User: The target is a bacterial tetratricopeptide repeat protein: MIRRVATVVVALALLGCSCAGREASKAIEKADRAYQAEQYDQARAGYEEVLRRWPNSDAAIRAEEGLERLAKVGATPTPDSP
The starting antibody Fv is: VH: QVQLQESGAELVRPGASVKLSCKASGYTYGNNEINWVKQRPGQGLEWIGNIDLDSGDTNYNQKFKDKATLTVDKSSNTAYIQLSSPTSEDSAVYYCTRLYLGIFYWGQGTTLTVSA VL: DIQLTQSPALMSASPGEKVTMTCSASSSVHLLYWYQQKPRSSPKPWIYLKSNLVSGVPARFSGSGSGTSYSLTISSMEAEDAATYYCQQESQYRLTFGGGTKLELK

Backbone model:
């Protein structure tokens, strides 16, 4: 009886984490697609949003790496950029 | 181009309600929040809270939850901060600031003076 | 909320000296920013995303750090660098600021 209840609780917790992980994965994949398309402003904004919204996710690690790549390409933000 | 235009300096008596504005212009990439920051003379920067100009969703610093009310006029892209029952402790420069492509841009600041 | 502690609160440096100031976070941060503020002026964006200089910021400035420990360095002090410097973070749309480091010309 008790072991079955514990198993159900663990399964529900994993499902909740999976939903949040799916949203973060969609967001980081979208940002990476913008980077691949050389839409660097859009990519930067996407990576920043991942870091803002899901700072403890695996996607946040990828987002930091994406921002590092953008710095290396010399794509720095400017106030007057269209 | 990102621009934040704040309302002019204000001098009020204690208890008189005051509402400051911050008009935002320029393109955003889906991030459309305005943050409000307080700075008393000779003091540091305190985050008051923010409001999303599109949704009206707010986040408040707990310290300011009973002092400040953030609102938005979406048609004019303007954020407002209303200060309830102002006292001399509310005398400060109030800044608005917005994230755009890795940089927080700042308005010029509005000086509020609450006279005794 | 994540607390930022800047150190020292006040320092001075002569022209040509190397300057280093620190910003410590109560927990790990990803989005860290630095501002320069002079009297009667708004804070000016100075360093964004830990180590990137805002356009127009002199190359003698640099930012470094990760996790909970960050620093701003001036390789060679100039008179115009006298100002108060603030660090700031954002996590889950909430901002916090350090208490500031006032840098004076000696």
């Amino acid at each position: 009886m008790i072991r079955r209840v514990a198993t159900v609780v663990v399964a529900l917790a994993l499902l909740g984490c999976s939903c949040a992980g799916r949203e973060a994965s969609k967001a980081i994949e979208k940002a990476d697609r913008a980077y691949q398309a050389e839409q660097y402003d859009q990519a930067r904004a996407g990576y920043e949003e991942v870091l803002r919204r899901w700072p403890n996710s695996d996607a946040a690690i990828r987002a930091e790496e994406g921002l590092e790549r953008l710095a290396k390409v010399g794509a720095t933000p400017t106030p007057d950029s269209p | 181009q990102v621009q934040l235009q704040e309302s002019g300096a204000e001098l009020v008596r204690p208890g008189a309600s005051v509402k400051l504005s911050c008009k935002a212009s320029g393109y955003t990439y889906g991030n459309n929040e305005i943050n409000w920051v307080k700075q008393r003379p000779g003091q540091g920067l305190e985050w008051i809270g923010n409001i999303d100009l599109d949704s009206g969703d707010t986040n408040y610093n707990q310290k300011f939850k009973d002092k400040a009310t953030l609102t938005v006029d979406k048609s004019s892209n303007t954020a407002y901060i209303q200060l309830s029952s102002p006292t001399s402790e509310d005398s400060a420069v109030y800044y608005c600031t917005r994230l755009y492509l890795g940089i927080f841009y700042w308005g010029q600041g509005t000086t509020l003076t609450v006279s005794a | 909320d994540i607390q930022l502690t800047q150190s020292p609160a006040l320092m001075s440096a002569s022209p040509g000296e190397k300057v280093t100031m620190t910003c410590s976070a109560s927990s790990s941060v990803h989005l860290l920013y630095w501002y320069q503020q002079k009297p009667r002026s708004s804070p000016k964006p100075w360093i964004y995303l830990k180590s990137n200089l805002v356009s127009g910021v002199p190359a003698r400035f640099s930012g470094s750090g990760s996790g909970t420990s960050y620093s701003l360095t001036i390789s060679s002090m100039e008179a115009e660098d006298a100002a108060t410097y603030y660090c700031q973070q954002e996590s889950q749309y909430r901002l916090t600021f350090g208490g500031g480091t006032k840098l004076e010309l000696k």
Where do they meet?

Reply: The heavy chain (HC) and light chain (LC) cover a helical surface around target E48, R52 and E64, plus the proline-rich tail. Numbering is sequential along each chain, and residues without HC or LC are the target's. All structures and outcomes are model predictions, so experiments could disagree.

User: What does LC S91A do in CDR-L3?

Reply: The serine only grazes R52 and P55. This candidate ranks lower than the start. Alanine still brushes R52, and such faint contacts explain little.

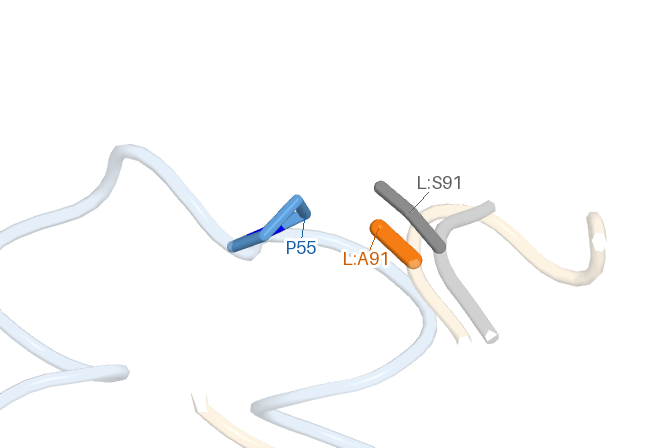
LC S91A near target P55, with the old side chain gray, the new one orange and target residues blue. The close-ups each come from a single predicted structure, whose polar contacts are dashed; the description keeps to bonds found in a majority of the models.

User: And LC Q92N, next door?

Reply: The glutamine rests on P55 and forms a backbone-to-backbone hydrogen bond with R52. Asparagine gives a poorer predicted binder. It cannot be placed reliably; perhaps the shorter side chain fits less well against P55.

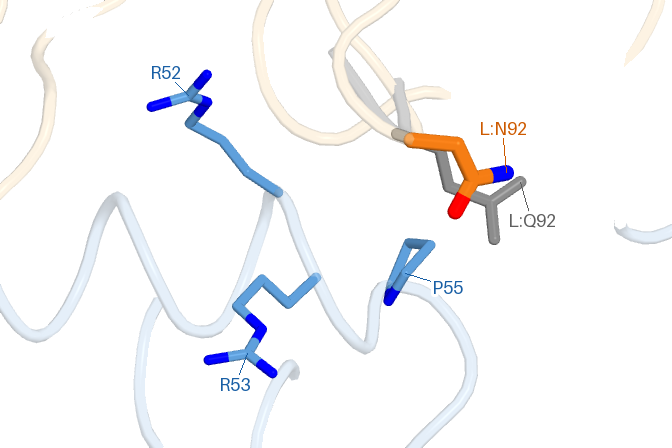
LC Q92N with target R52, R53 and P55.

User: What about LC E90Y?

Reply: This CDR-L3 glutamate lies against R52 and forms a salt bridge with it. The candidate ranks far lower. No dependable pose emerges, probably because a bulky, neutral ring replaces the arginine's charge partner.

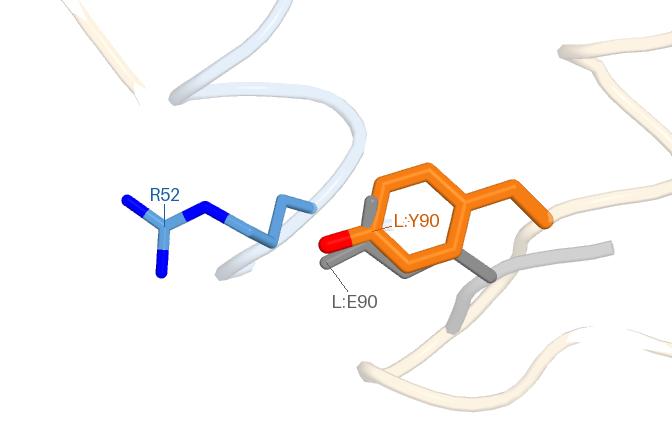
LC E90Y with target R52.

User: How does HC L101F fare in CDR-H3?

Reply: The leucine touches D41. The ranking is essentially unchanged. Phenylalanine adds R44 and P77, while contacts elsewhere shift toward E48 and A60 and away from R52 and E64. Gains and losses may cancel, and leucine stays.

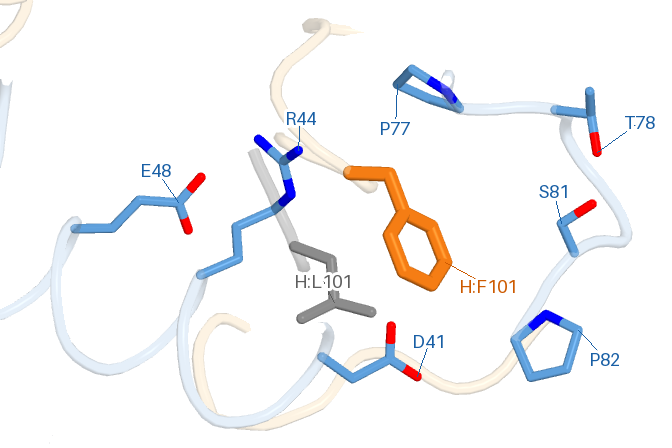
HC L101F with target residues including D41, R44 and P77.

User: What happens with LC L95S?

Reply: This CDR-L3 leucine has no lasting target contact. The candidate outperforms the start in silico and becomes the running best. Serine has none either, so any effect is presumably indirect, perhaps through loop shape.

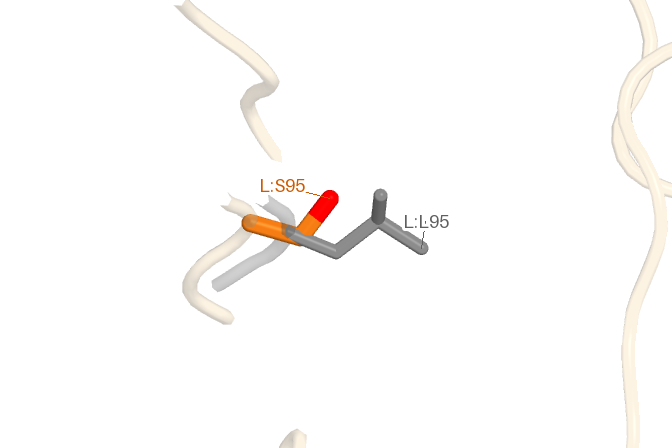
LC L95S, with no target residue close enough to draw.

User: What about HC Y29R in CDR-H1?

Reply: The tyrosine lies against D41, Q42 and A45. The result is a much poorer predicted binder than the running best. Arginine finds no steady partner, and HC Y100 loses contact with D80. Lost packing may contribute, but so may the long, charged newcomer itself.

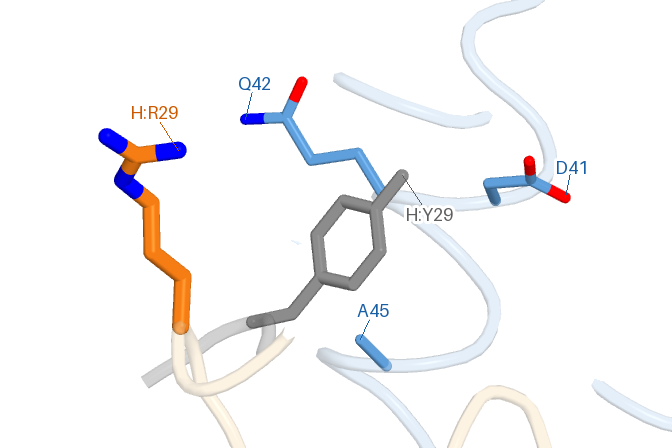
HC Y29R with target D41, Q42 and A45.

User: And LC Y93G in CDR-L3?

Reply: The tyrosine hydrogen-bonds to E49 and sits against E49, R52 and R53. Glycine underperforms badly in silico. The pose becomes uncertain, plausibly because removing the side chain both strips packing and loosens the loop.

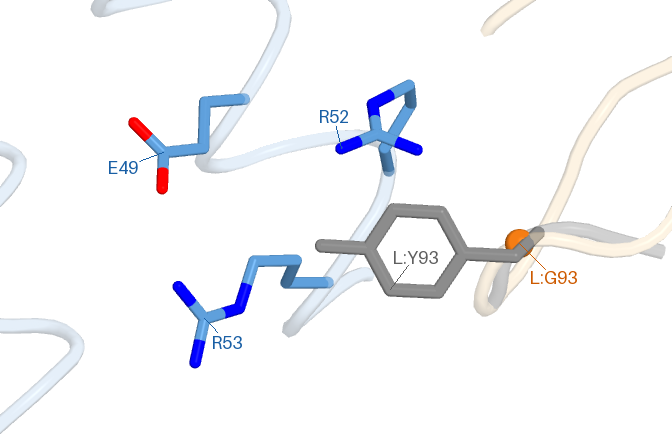
LC Y93G with target E49, R52 and R53.

User: What does LC L49F do in CDR-L2?

Reply: The leucine contacts E48 and L67. This candidate ranks higher and is the new running best. Phenylalanine lies against E64 and L67, where its broad ring probably covers the nonpolar surface better.

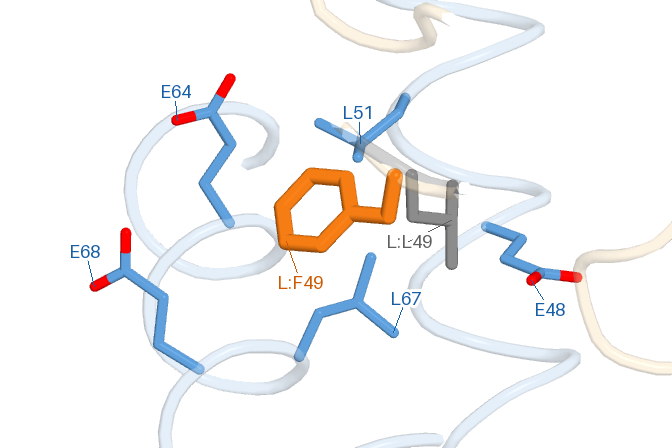
LC L49F with target residues including E48, E64 and L67.

User: How about HC L101H?

Reply: The leucine now touches D41 and P77. Histidine makes a poorer predicted binder. It keeps both contacts and hydrogen-bonds to the T78 backbone. HC Y100 gains a bond to the D80 backbone, but HC V2 loses its bond to D80, and LC Y93 its packing on E49. The new bonds may not repay burying a more polar ring.

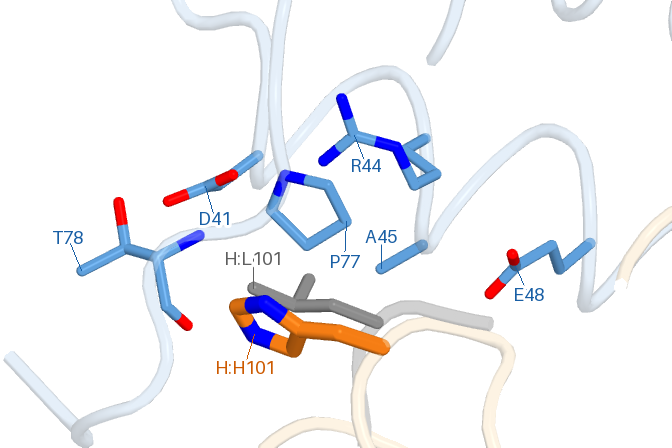
HC L101H with target residues including D41, P77 and T78.

User: And LC F49Y?

Reply: The phenylalanine rests on E64 and L67. Tyrosine ranks about level and is not adopted. It retains only L67, which suggests that the ring matters and the hydroxyl adds little.

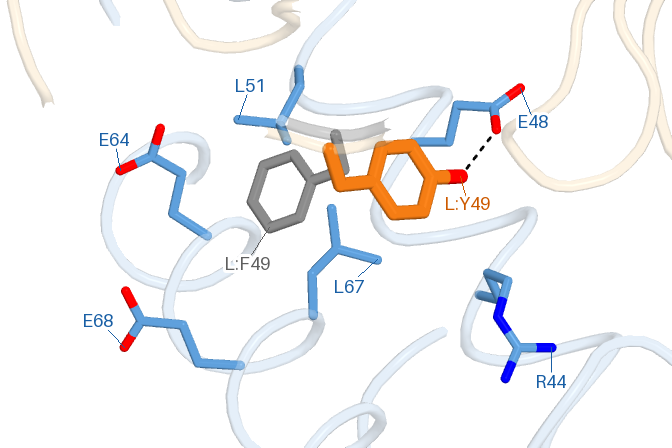
LC F49Y with target residues including E64 and L67.

User: What comes of HC N31K in CDR-H1?

Reply: The asparagine hydrogen-bonds to R52. Predicted binding is comparable, so the running best stands. Lysine merely skims E49, implying that the original bond is dispensable.

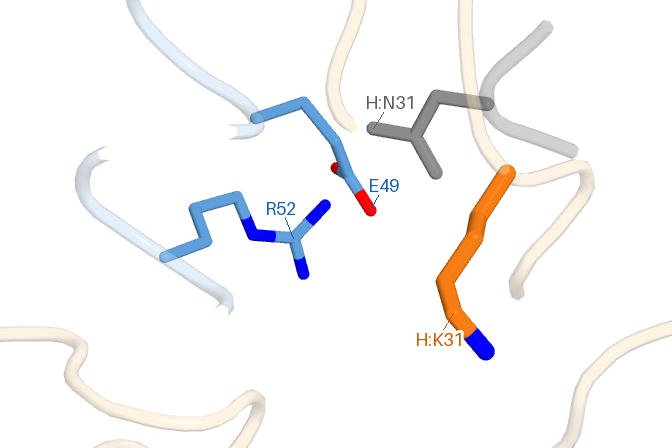
HC N31K with target E49 and R52.

User: What about LC F49K?

Reply: This replaces the ring lying on E64 and L67. The candidate ranks far lower. No reliable pose is found; despite the nearby glutamates, a charged side chain seems ill suited to covering L67.

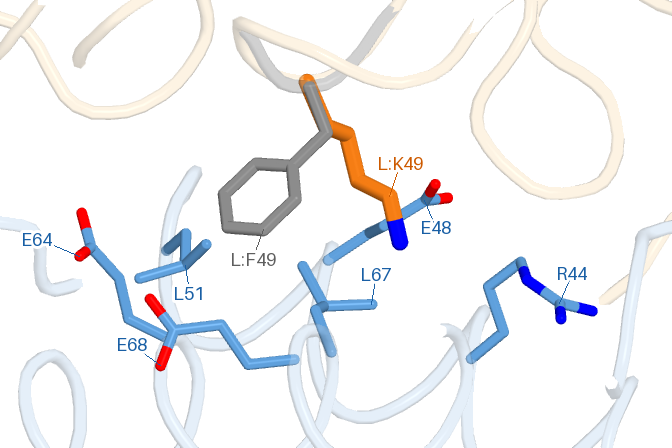
LC F49K laid onto the earlier design's pose, with target residues including E64 and L67.

User: How does HC L101W/LC V54A do?

Reply: HC L101 touches D41 and P77, while LC V54, in CDR-L2, has no stable target contact. The pair underperforms in silico. Tryptophan adds Y40, R44, A75 and T76, and alanine stays out of contact. HC Y100 gains D41 and P77, but LC Y48 loses P77 and HC V2 loses D80. The large ring may displace the tail, though neither replacement can be blamed separately.

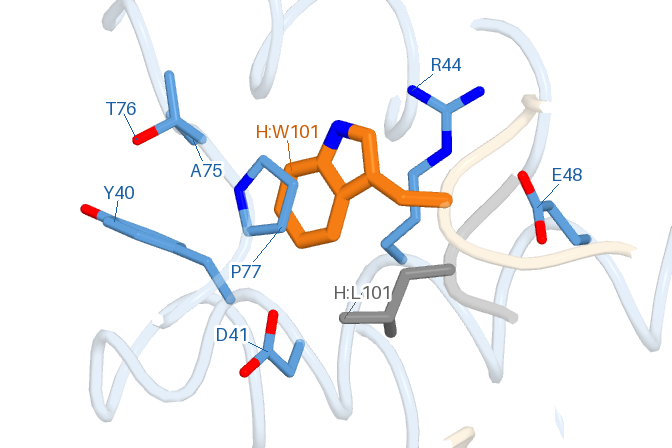
HC L101W with target residues including Y40, D41, R44 and P77.

User: And LC Y93Q?

Reply: The tyrosine bonds to E49 and packs there and against R52 and R53. Glutamine ranks much the same and is not kept. It touches R53 and bonds backbone-to-backbone with R52, while HC V2 loses its D80 bond. Given the glycine result, having a side chain seems to matter more than having a ring.

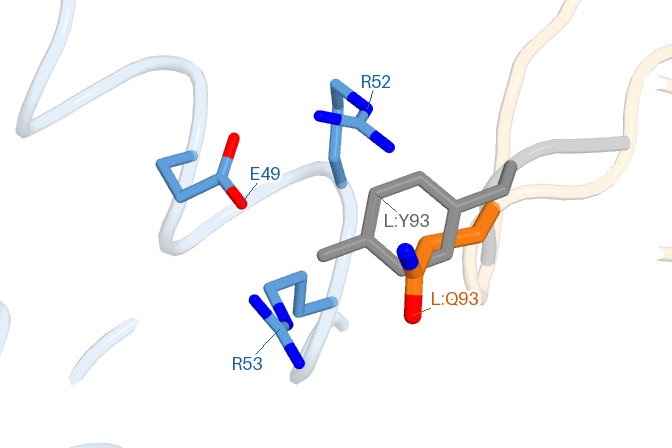
LC Y93Q with target E49, R52 and R53.

User: What does HC Y105K do in CDR-H3?

Reply: The tyrosine scarcely reaches D80. The candidate ties in silico, so tyrosine remains. Lysine rests against D80 without a salt bridge, and this peripheral contact apparently adds little.

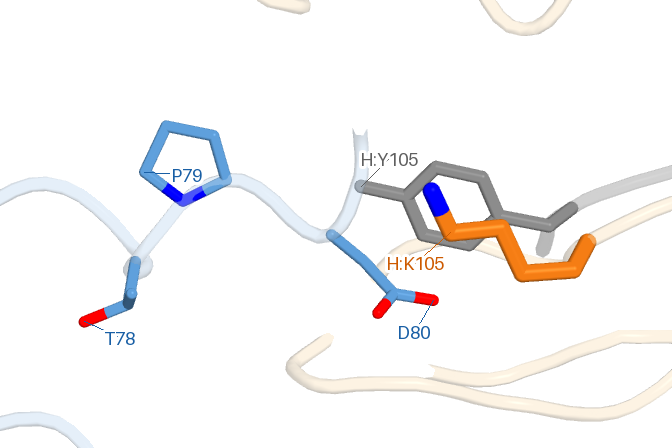
HC Y105K with target T78, P79 and D80.

User: What about HC Y29Q/N31Y?

Reply: HC Y29 lies on D41, Q42 and A45, and HC N31 bonds to R52. Together the replacements give a better predicted binder, which becomes the running best. HC Q29 makes no steady contact, while HC Y31 covers A45 and hydrogen-bonds to E48. HC Y100 gains P79 and HC L101 gains R44; LC Y93 loses E49 and HC V2 loses D80. The new tyrosine may take over the old one's role on the helix, but neither replacement is tested alone.

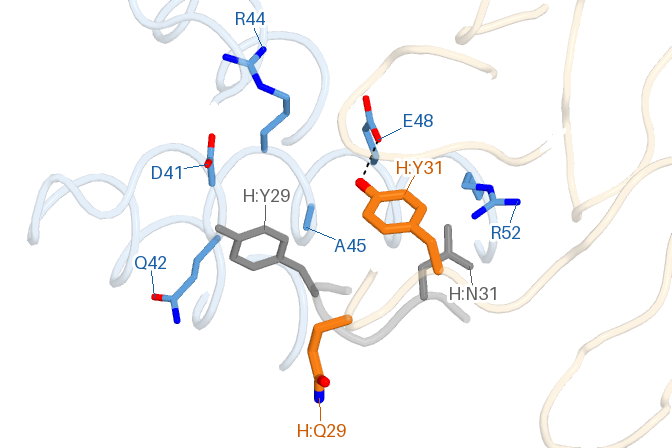
HC Y29Q/N31Y with target residues including D41, A45, E48 and R52.

User: Which design is best overall?

Reply: That last candidate, carrying HC Y29Q/N31Y and LC L49F/L95S. It ranks far higher than the start, with a confidently predicted interface.

Its sequence is: VH: QVQLQESGAELVRPGASVKLSCKASGYTQGYNEINWVKQRPGQGLEWIGNIDLDSGDTNYNQKFKDKATLTVDKSSNTAYIQLSSPTSEDSAVYYCTRLYLGIFYWGQGTTLTVSA VL: DIQLTQSPALMSASPGEKVTMTCSASSSVHLLYWYQQKPRSSPKPWIYFKSNLVSGVPARFSGSGSGTSYSLTISSMEAEDAATYYCQQESQYRSTFGGGTKLELK

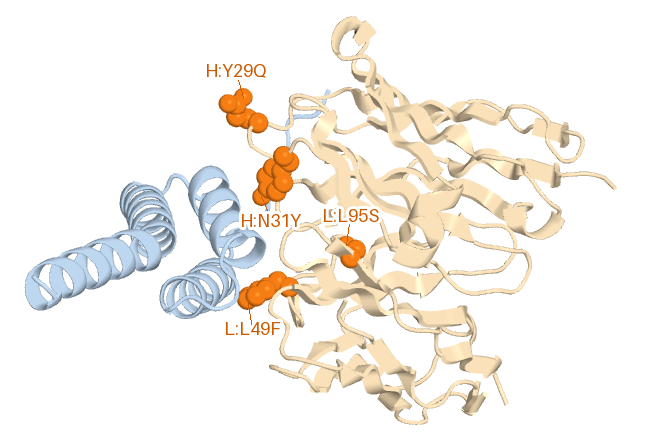
The final complex, with the target pale blue, the binder pale orange and side chains that differ from the start as orange spheres.

User: What does this target want from a binder?

Reply: The predictions favor surrounding R52 with acidic partners, LC E90 and HC E33, backed by packing from HC L99 and LC L31. Beside them, LC Q92 meets the R52 backbone and P55, and LC position 93 accepts tyrosine or glutamine against R53. LC H30 and LC K50 supply polar partners for E64, although neither is varied here.

An aromatic ring is favored at LC position 49, over L67. Leucine suffices at HC position 101, against D41 and P77. HC Y31, accompanied by HC Q29, suits A45 and E48, and serine is preferred to leucine at LC position 95, away from the interface.

The predictions disfavor losing the LC E90 charge, trimming LC S91 or LC Q92, and placing glycine at LC position 93. They also count against lysine at LC position 49, arginine at HC position 29 and histidine at HC position 101. Extra contacts alone, especially along the tail, do not ensure a better predicted binder.